Designing a minibinder against a Cenarchaeum nucleotidyltransferase domain

A surface that mixes hydrophobic side chains, charged groups and exposed backbone poses a problem of exchange: a binder must cover the greasy patches while replacing the hydrogen bonds that buried polar groups once made with water. The surface here belonged to a nucleotidyltransferase domain-containing protein from an unclassified Cenarchaeum, and the binder was a helical protein of 94 residues. All structures and binding effects below were computed, and none was measured.

Target sequence: MSVMCDTPDRLDIIKPDLDKIVTKIVDNHDPIRIILFGSYARGTTGKHSDIDLLVVMDSGKKEGAGARIINTLAFVSDIPQDVVVTTPDDIERIGDDTGYVIYYALKDGIMLYER

Starting binder: QLYRLRRAGSREAEFEYIREVAREEFPDDPELLARVDRIIDEGPPRAQRALRIVFRLARRYGQMEIFREFLRRYFENPDNLEPIFFELTARLLQ

This is the structural model for those sequences.
Amino acid sequence: MSVMCDTPDRLDIIKPDLDKIVTKIVDNHDPIRIILFGSYARGTTGKHSDIDLLVVMDSGKKEGAGARIINTLAFVSDIPQDVVVTTPDDIERIGDDTGYVIYYALKDGIMLYER
Amino acid sequence: QLYRLRRAGSREAEFEYIREVAREEFPDDPELLARVDRIIDEGPPRAQRALRIVFRLARRYGQMEIFREFLRRYFENPDNLEPIFFELTARLLQ
């Protein structure tokens, strides 16, 4: 059984912000999944690292979703977020393609929410 | 590979891009350009984040006049940052 709390100390520090961010996205956008990736997920954060989020949306909701989510999150945390929106169809088509950030998010990311 | 190349200097690079685009879009508006510089150089973190988001949305939807309006209204009343931001981004997201 794997314990989420065995991740790097930096993740524990930002957990209150992550919880607020997840709640805001779920309540306002009804995502399928939210995955933390990038430096926070890898434990390699620097002083100015952004919170990188892959948000999996229903295919019919993809258009403009990234813009709406970023707008929703504008003042939720002092740590800036980057949001990448994808869909199950995109994951099926390109999720194994190392030329896309989606590959790395799915491979190395930490699931924050699943519907 | 792509996220490795973006690790360092990403925020600073975005700020430099914002200055460059503002000069290109509004070359005859030095007051606007000074306001952009002031938020980037000495603005509070919340204003800097709002600048980045309004810029991204205005560029995405081809409405850079709203970016100019954000700068004008923020400097008229900086305490009103959040209401100004959501009013203008709602117009962008229509």
């Amino acid at each position: 059984m794997s314990v989420m709390c065995d991740t790097p100390d930096r993740l524990d520090i930002i957990k209150p912000d992550l919880d607020k961010i997840v709640t805001k996205i779920v309540d306002n956008h009804d995502p399928i999944r939210i995955i933390l990736f990038g430096s926070y997920a890898r434990g390699t954060t620097g002083k100015h690292s952004d919170i990188d989020l892959l948000v999996v949306m229903d295919s019919g909701k993809k258009e403009g979703a990234g813009a709406r989510i970023i707008n929703t999150l504008a003042f939720v945390s002092d740590i800036p977020q980057d949001v990448v929106v994808t869909t199950p169809d995109d994951i099926e088509r390109i999720g194994d393609d190392t030329g896309y950030v989606i590959y790395y998010a799915l491979k190395d990311g930490i699931m924050l929410y699943e519907r | 590979q792509l996220y490795r190349l973006r690790r360092a200097g990403s925020r600073e690079a975005e700020f430099e891009y914002i200055r460059e685009v503002a000069r290109e879009e509004f070359p005859d508006d030095p007051e606007l350009l000074a306001r952009v510089d002031r938020i980037i150089d000495e603005g509070p973190p919340r204003a800097q984040r709002a600048l980045r988001i309004v810029f991204r949305l205005a560029r995405r939807y081809g409405q850079m006049e709203i970016f100019r309006e954000f700068l004008r209204r923020y400097f008229e009343n900086p305490d009103n940052l959040e209401p100004i931001f959501f009013e203008l981004t709602a117009r962008l997201l229509q």

At the outset, the binder's third and fifth helices lay against the target from Ala67 to Phe75, while binder Arg6 and Arg11 paired with target Asp82 and Asp50, respectively. Each mutant was built from the running best and compared with it, and substitutions carried forward only when a mutant became the new running best.

Mutant 1. Binder Tyr61, in helix 3, grazed target Gly64 and Ala67, and Phe85, in helix 5, rested on target Ala74 and Phe75. With Tyr61→Thr and Phe85→Trp introduced, predicted affinity fell sharply. No reliable pose emerged, so crowding by the larger indole remained only a conjecture.

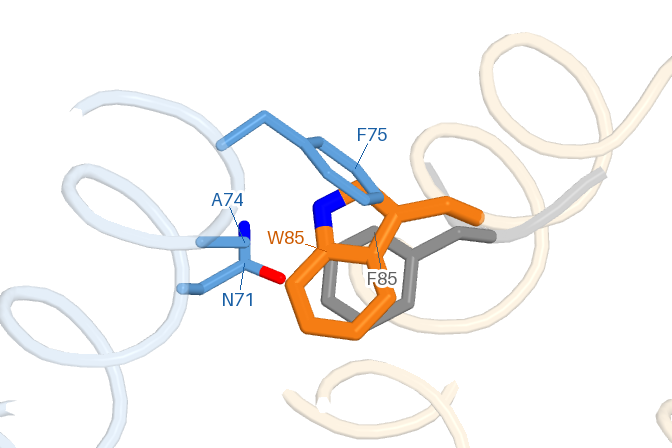
Phe85→Trp, overlaid on the earlier design's pose near target Asn71, Ala74 and Phe75, with the old side chain gray, the new one orange and target residues blue. The close-ups each come from a single predicted structure, whose polar contacts are dashed; the text counts only contacts that most of the models share.

Mutant 2. Binder Arg11, in helix 1, bonded to target Asp50 and the His48 backbone. Arg49, in helix 3, lay on target Pro80 and hydrogen-bonded to Gln81 and the Ala74 backbone. Arg11→Ser with Arg49→Leu produced much weaker predicted binding. Ser11 only brushed His48, Leu49 leaned on target Phe75, and binder Arg6 lost its salt bridge. Leucine may have suited this backbone-lined spot poorly.

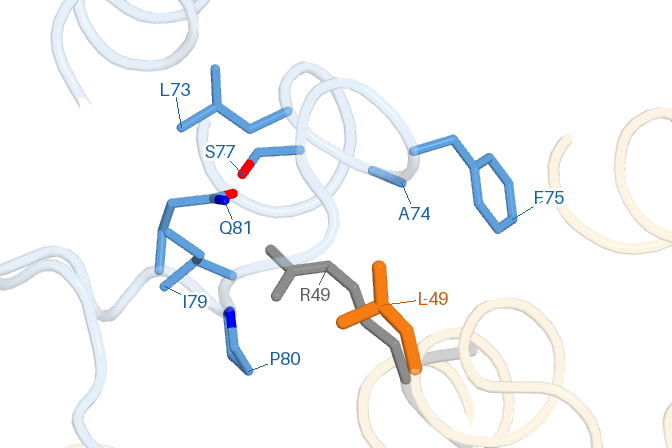
Arg49→Leu beside target Ala74, Phe75, Pro80 and Gln81.

Mutant 3. Here Leu2→Ser, Ile53→Gly and Phe85→Tyr were examined. Binder Leu2 had no lasting contact, Ile53 in helix 3 covered target Ile70 and Ala74, and Phe85 covered Ala74 and Phe75. Modelled binding was greatly diminished. Tyr85 added a hydrogen bond to target Asn71, but Gly53 held nothing, and binder Arg11 and Leu93 lost contacts. Glycine probably left a gap and loosened the helix.

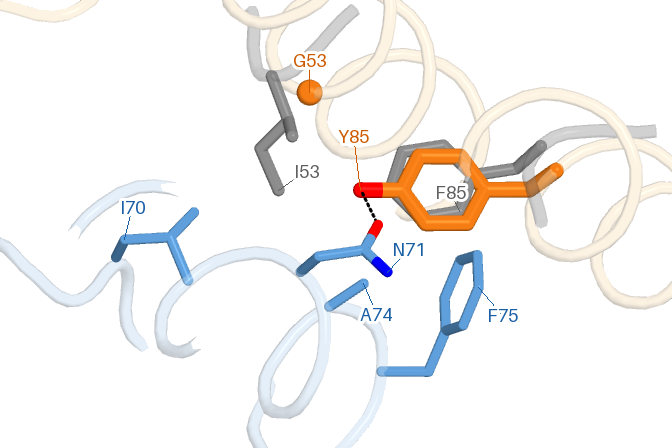
Phe85→Tyr and Ile53→Gly facing target Ile70, Asn71, Ala74 and Phe75.

Mutant 4. Binder Arg11 still held target His48 and Asp50, and Arg49 held Ala74, Pro80 and Gln81. When Arg11→Gln and Arg49→Asn were applied, the association was expected to strengthen, making this the running best. Both amides touched the target only lightly, and Arg6 lost its salt bridge, but the pose shifted and brought binder Pro45 against target Asp78. Shorter polar side chains may have allowed a better overall seating.

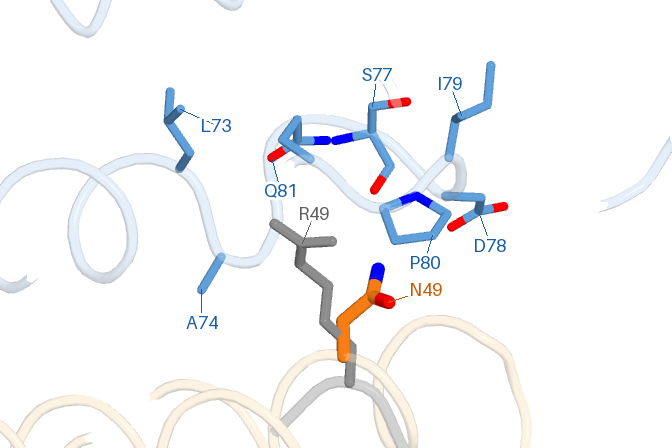
Arg49→Asn near target Ala74, Ser77, Asp78 and Pro80.

Mutant 5. Binder Gln11 skimmed target Asp50 and Pro80, and Leu81, in helix 5, met target Phe75. With Gln11→Arg and Leu81→Phe introduced, computed affinity fell. Arg11 recovered its bonds to His48 and Asp50, and Phe81 stayed on Phe75, but binder Phe85 slipped off target Asn71. The restored salt bridge perhaps failed to repay the cost of stripping water from its charges.

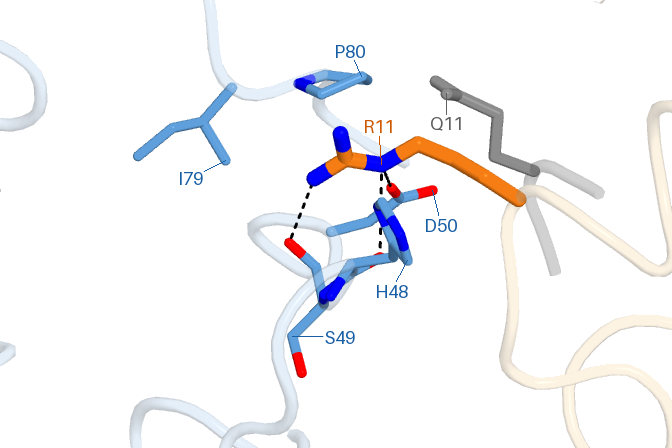
Gln11→Arg beside target His48, Asp50 and Pro80.

Mutant 6. Binder Phe85 lay across target Asn71, Ala74 and Phe75, whereas Asp79 in a loop and Ala90 in helix 5 had no stable partners. Asp79→Gly, Phe85→His and Ala90→Gly together gave tighter predicted binding and a new running best. His85 kept Ala74 and Phe75 and hydrogen-bonded to Asn71, which binder Ile53 and Phe86 now also touched. A compact polar ring plausibly suited this spot, although the glycines may have contributed indirectly.

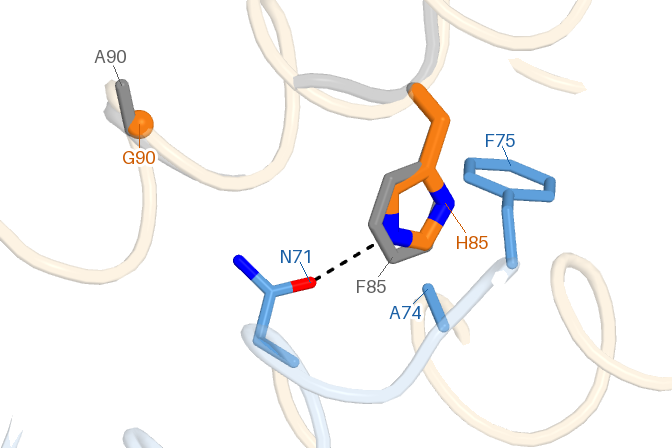
Phe85→His and Ala90→Gly, with target Asn71, Ala74 and Phe75.

Mutant 7. Next came Arg35→Met, Ala58→Ser and Arg72→Tyr, in binder helices 2, 3 and 4, at positions without persistent target contact. Predicted binding was essentially unaffected, and the running best stood. The new side chains also stayed off the target, which probably explained the indifference, although binder Arg6 regained target Asp82 and Phe86 reached target Ala74.

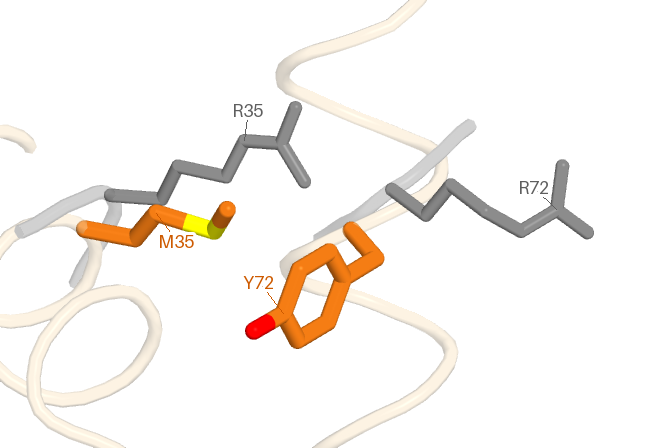
Arg35→Met and Arg72→Tyr, with no target residue near enough to be drawn.

Mutant 8. In binder helix 3, Ile53 touched target Ile70, Asn71 and Ala74, and Leu57 touched Ala67 and Asn71; Leu2 remained free. When Leu2→His, Ile53→Asn and Leu57→Ile were applied, binding was expected to strengthen, and this became the running best. Asn53 kept only Ile70, Ile57 kept only Ala67, and His2 found no partner. The pose shifted, and binder His85 lost Asn71 and Ala74, but binder Tyr3 now lay on target Thr86 and hydrogen-bonded to Asp90 and the Val85 backbone. This new anchor likely outweighed the lost helical contacts.

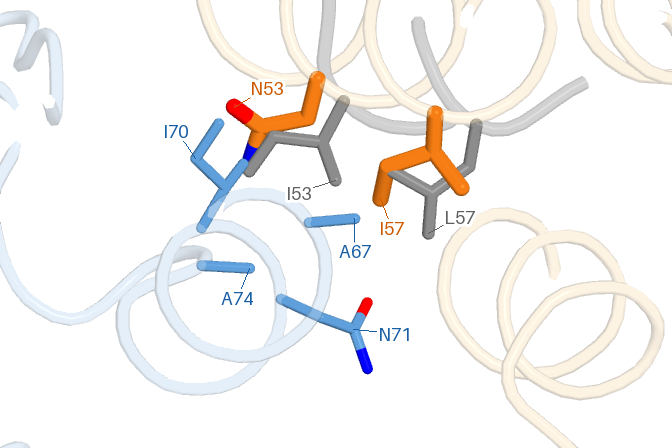
Ile53→Asn and Leu57→Ile opposite target Ala67, Ile70, Asn71 and Ala74.

Mutant 9. Binder Arg4, in the N-terminal loop, lay against and hydrogen-bonded to target Tyr100. Arg56, in helix 3, crossed target Ile70 and bonded to Asp82 and the Gln81 backbone. With Arg4→Gln and Arg56→Asn introduced, predicted affinity dropped steeply. Neither amide held the target, the pose moved, and binder Tyr3 traded Val85, Thr86 and Asp90 for target Phe37. Arginine's reach or charge seemed necessary at one or both positions.

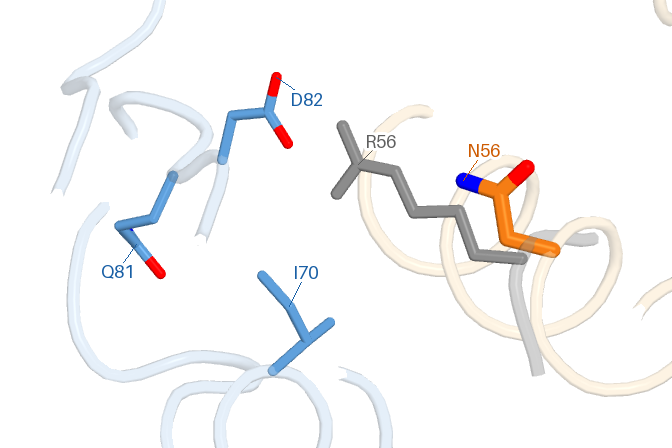
Arg56→Asn near target Ile70, Gln81 and Asp82.

Mutant 10. Binder Tyr3 sat among target Val84, Val85, Thr86, Ile94, Tyr100 and Ile102, hydrogen-bonding to Lys62 and Asp90. Asn53 touched target Ile70, and Glu82, in helix 5, touched target Phe75. What Tyr3→Arg, Asn53→Gly and Glu82→Ser produced was far weaker modelled binding. Arg3 turned to target Asp82, Gly53 scarcely reached Ile70, and Ser82 kept Phe75. The new salt bridge was probably poor compensation for vacating a largely hydrophobic pocket.

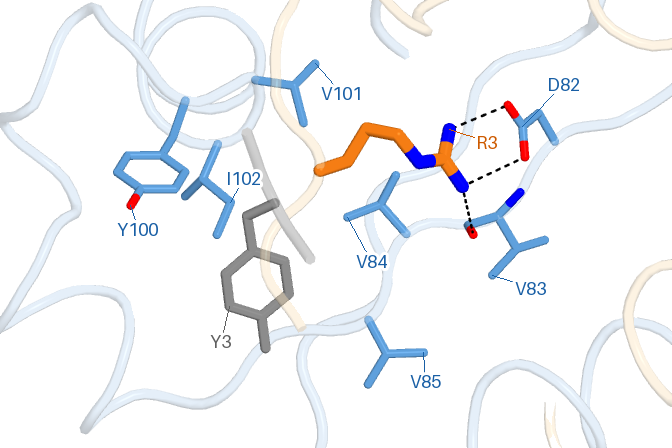
Tyr3→Arg among target Asp82, Val83, Val84 and Val101.

Mutant 11. Here Ala8→Ile and Asn49→Asp were examined. Binder Ala8, in the N-terminal loop, grazed target Asp52 and Val101, while Asn49 now rested on target Pro80 and hydrogen-bonded to the Asp78 backbone. Predicted binding was strongly diminished. Ile8 pressed on target Phe37, Asp52 and Val101, but Asp49 lost the hydrogen bond. Its carboxylate could not donate one and may have been repelled by Asp78, while isoleucine may have screened Asp52 from water.

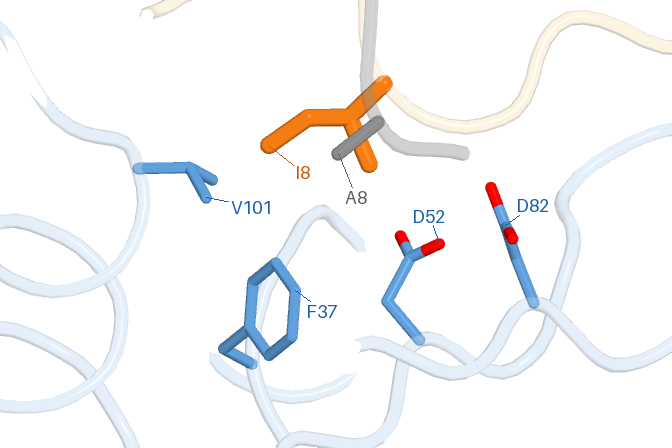
Ala8→Ile against target Phe37, Asp52 and Val101.

Mutant 12. Binder Tyr3 filled its pocket, Ala8 lay near target Asp52 and Val101, and Glu82 met target Phe75. When Tyr3→Phe, Ala8→Trp and Glu82→Asp were applied, the association was expected to weaken. Phe3 retained only target Val84 and a backbone bond to Val101, Trp8 brushed target Asp82, and the binder's new aspartate kept Phe75. The tyrosine hydroxyl may have held the ring in place, though the bulky tryptophan could also have dislodged the loop.

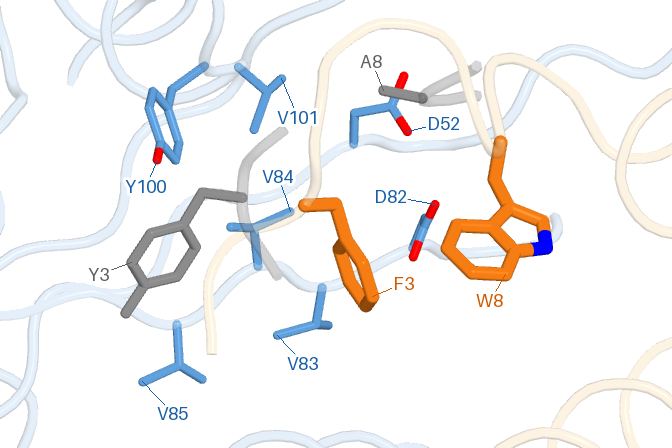
Tyr3→Phe and Ala8→Trp near target Asp52, Asp82, Val84 and Val101.

Mutant 13. Binder Arg46, in helix 3, and Glu82 flanked target Phe75, and Arg60, also in helix 3, paired with target Glu63. With Arg46→Gly, Arg60→Tyr and Glu82→Met introduced, computed affinity held about steady, and the running best remained. Gly46 nearly lost contact, Met82 kept Phe75, and Tyr60 hydrogen-bonded to the target's Gly64 backbone. Binder Ile57 gained target Ile70 and Asn71, while Tyr3 lost some packing. Gains and losses may have cancelled.

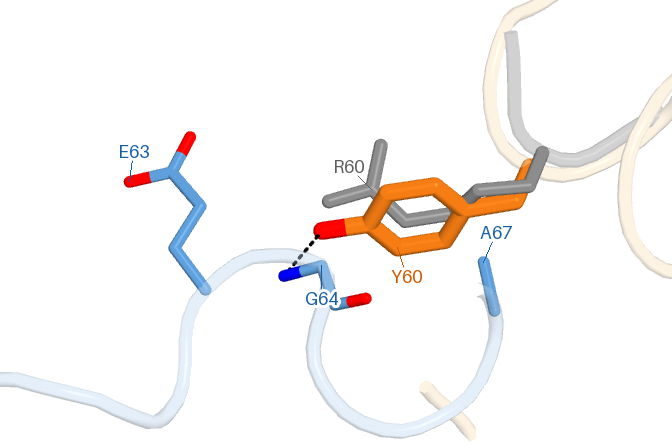
Arg60→Tyr beside target Glu63, Gly64 and Ala67.

Mutant 14. Binder Arg4 held target Tyr100, Ala8 grazed target Asp52 and Val101, and Gln11 rested on target Pro80. Arg4→Ile, Ala8→Pro and Gln11→Asn produced weaker predicted binding. Ile4 and Pro8 had no lasting contacts, and Asn11 only faint ones. Binder Tyr3 lost target Val85, Thr86 and Asp90, as in mutant 9, suggesting that Arg4 helped to position its neighbor.

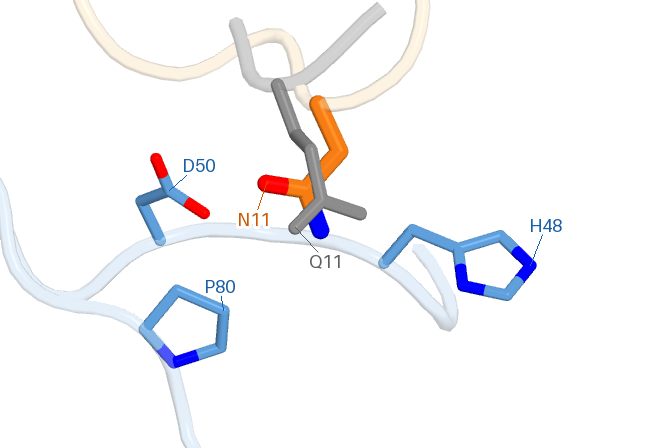
Gln11→Asn near target His48, Asp50 and Pro80.

Mutant 15. Here Tyr3→Lys, Arg46→Val and His85→Lys were examined, replacing the binder's pocket-filling ring and two of its neighbors of target Phe75. Modelled binding was severely diminished, and no dependable pose was found. Contacts therefore offered no explanation, although trading rings for flexible cations plausibly harmed both hydrophobic patches.

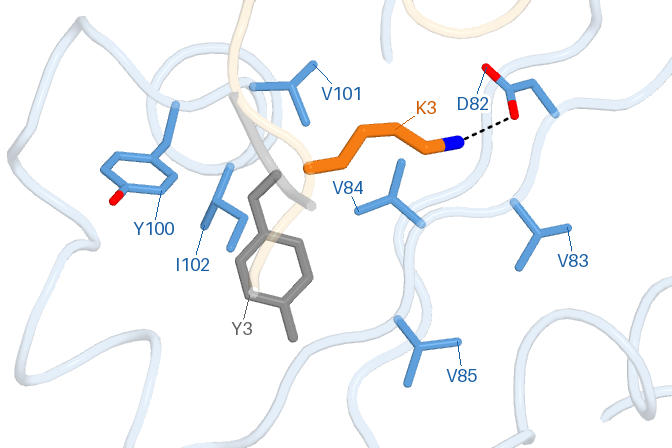
Tyr3→Lys with target Asp82, Val84, Val85, Tyr100 and Ile102.

Mutant 16. Binder Leu5 covered target Val101 and Tyr104 and paired its backbone with Gly99. Gln11 lay on target Pro80, and Leu93, near the C-terminus, on target Ala67 and Asn71. When Leu5→Val, Gln11→Ile and Leu93→Thr were applied, binding was expected to weaken greatly. Ile11 added target His48 and Asp50, and Thr93 hydrogen-bonded to Asn71. However, Val5 touched only target Gly99 and Tyr100, without the backbone bond, and binder Tyr3 lost target Asp90's hydrogen bond. Valine was probably too short to secure the loop.

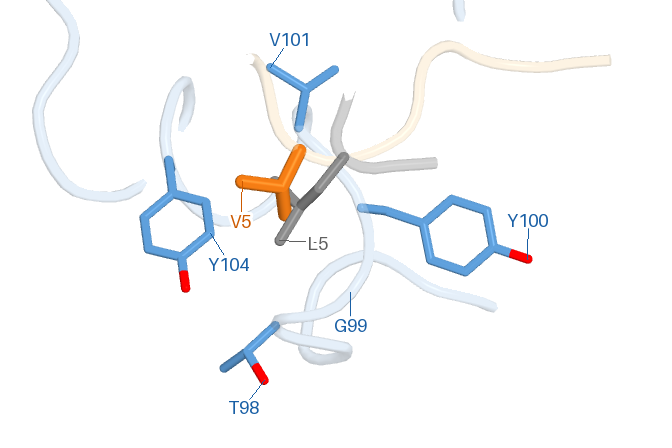
Leu5→Val near target Gly99, Tyr100, Val101 and Tyr104.

Mutant 17. Binder Gln1 was free, Glu12 in helix 1 lay against target His48, and Leu93 touched target Ala67 and Asn71. With Gln1→Lys, Glu12→Ala and Leu93→Phe introduced, predicted affinity fell. Lys1 stayed free, Ala12 lost His48, and Phe93 added target Arg68. Distant binder Tyr3 let go of target Thr86 and Asp90, so the changes may have tilted the binder away from that pocket.

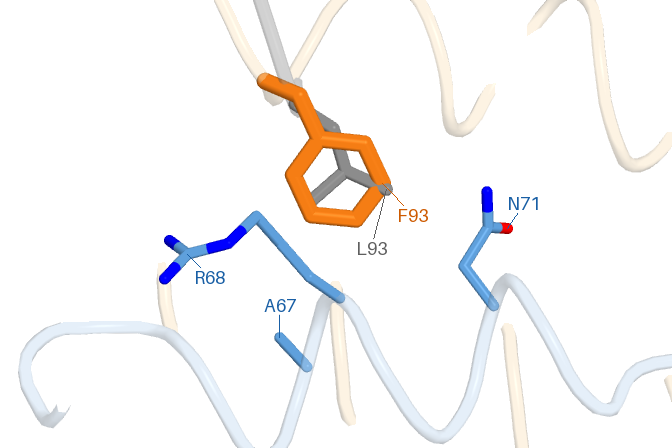
Leu93→Phe against target Ala67, Arg68 and Asn71.

Mutant 18. Binder Gln11 touched target Pro80, and His85 touched target Phe75. The reversions Gln11→Arg and His85→Phe produced weaker computed binding. Arg11 met target His48 without forming a salt bridge, and Phe85 regained target Ala74, but binder Tyr3 lost its bond to the target's Val85 backbone. Residues from the starting design apparently fitted the shifted pose less well.

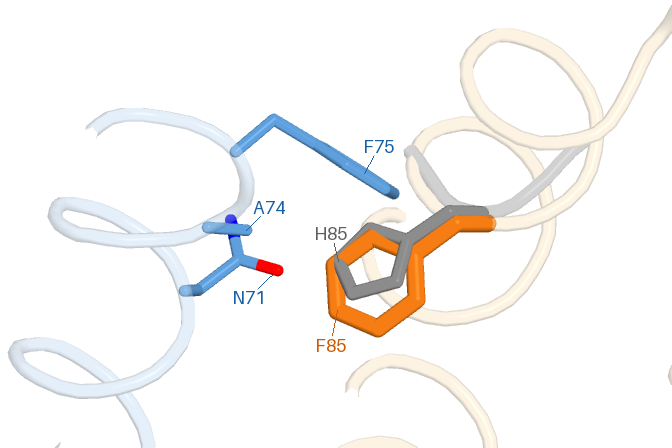
His85→Phe facing target Asn71, Ala74 and Phe75.

The overall best was mutant 8, which carried Leu2→His, Arg11→Gln, Arg49→Asn, Ile53→Asn, Leu57→Ile, Asp79→Gly, Phe85→His and Ala90→Gly. It had a confidently modelled interface and was predicted to bind far better than the starting design.

Final binder: QHYRLRRAGSQEAEFEYIREVAREEFPDDPELLARVDRIIDEGPPRAQNALRNVFRIARRYGQMEIFREFLRRYFENPGNLEPIHFELTGRLLQ

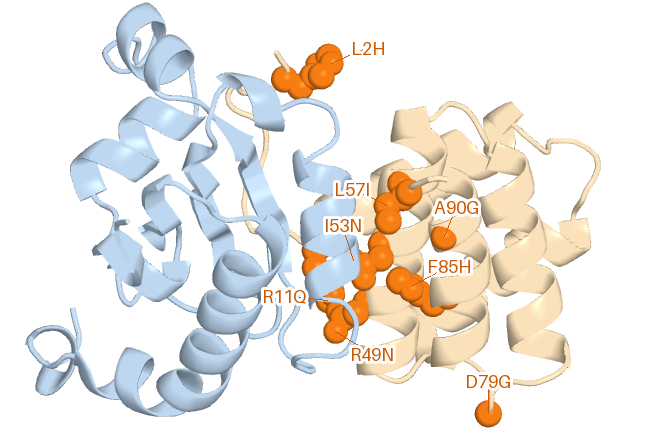
The whole final complex, with the target pale blue, the binder pale orange and side chains that differ from the start as orange spheres.

Because substitutions always came in groups, preferences at individual positions remained inferences. The predictions favored a binder anchored by its N-terminal loop: tyrosine at 3, with its ring among the target's hydrophobic residues and hydrogen bonds to Lys62 and Asp90; arginine at 4 against target Tyr100; leucine at 5 over target Val101 and Tyr104; and a small residue at 8. Backbone bonds from binder Tyr3, Leu5 and Gly9 secured this loop to the target.

Along the helices, the predictions favored neutral amides at binder positions 11, 49 and 53, a long cation at 56 for target Asp82, and histidine at 85. Binder Ala50, Leu81 and Phe86 supplied nonpolar cover for target Phe75, as Ile57 and Leu93 did for target Ala67, while binder Thr89 hydrogen-bonded to target Asn71. Binder positions 46, 60 and 82 appeared more tolerant. The predictions disfavored designs with a cation at 3, a shortened side chain at 4, 5 or 56, bulk at 8, leucine or aspartate at 49, or glycine at 53, and they rarely rewarded a new local contact that came at the expense of Tyr3's seat.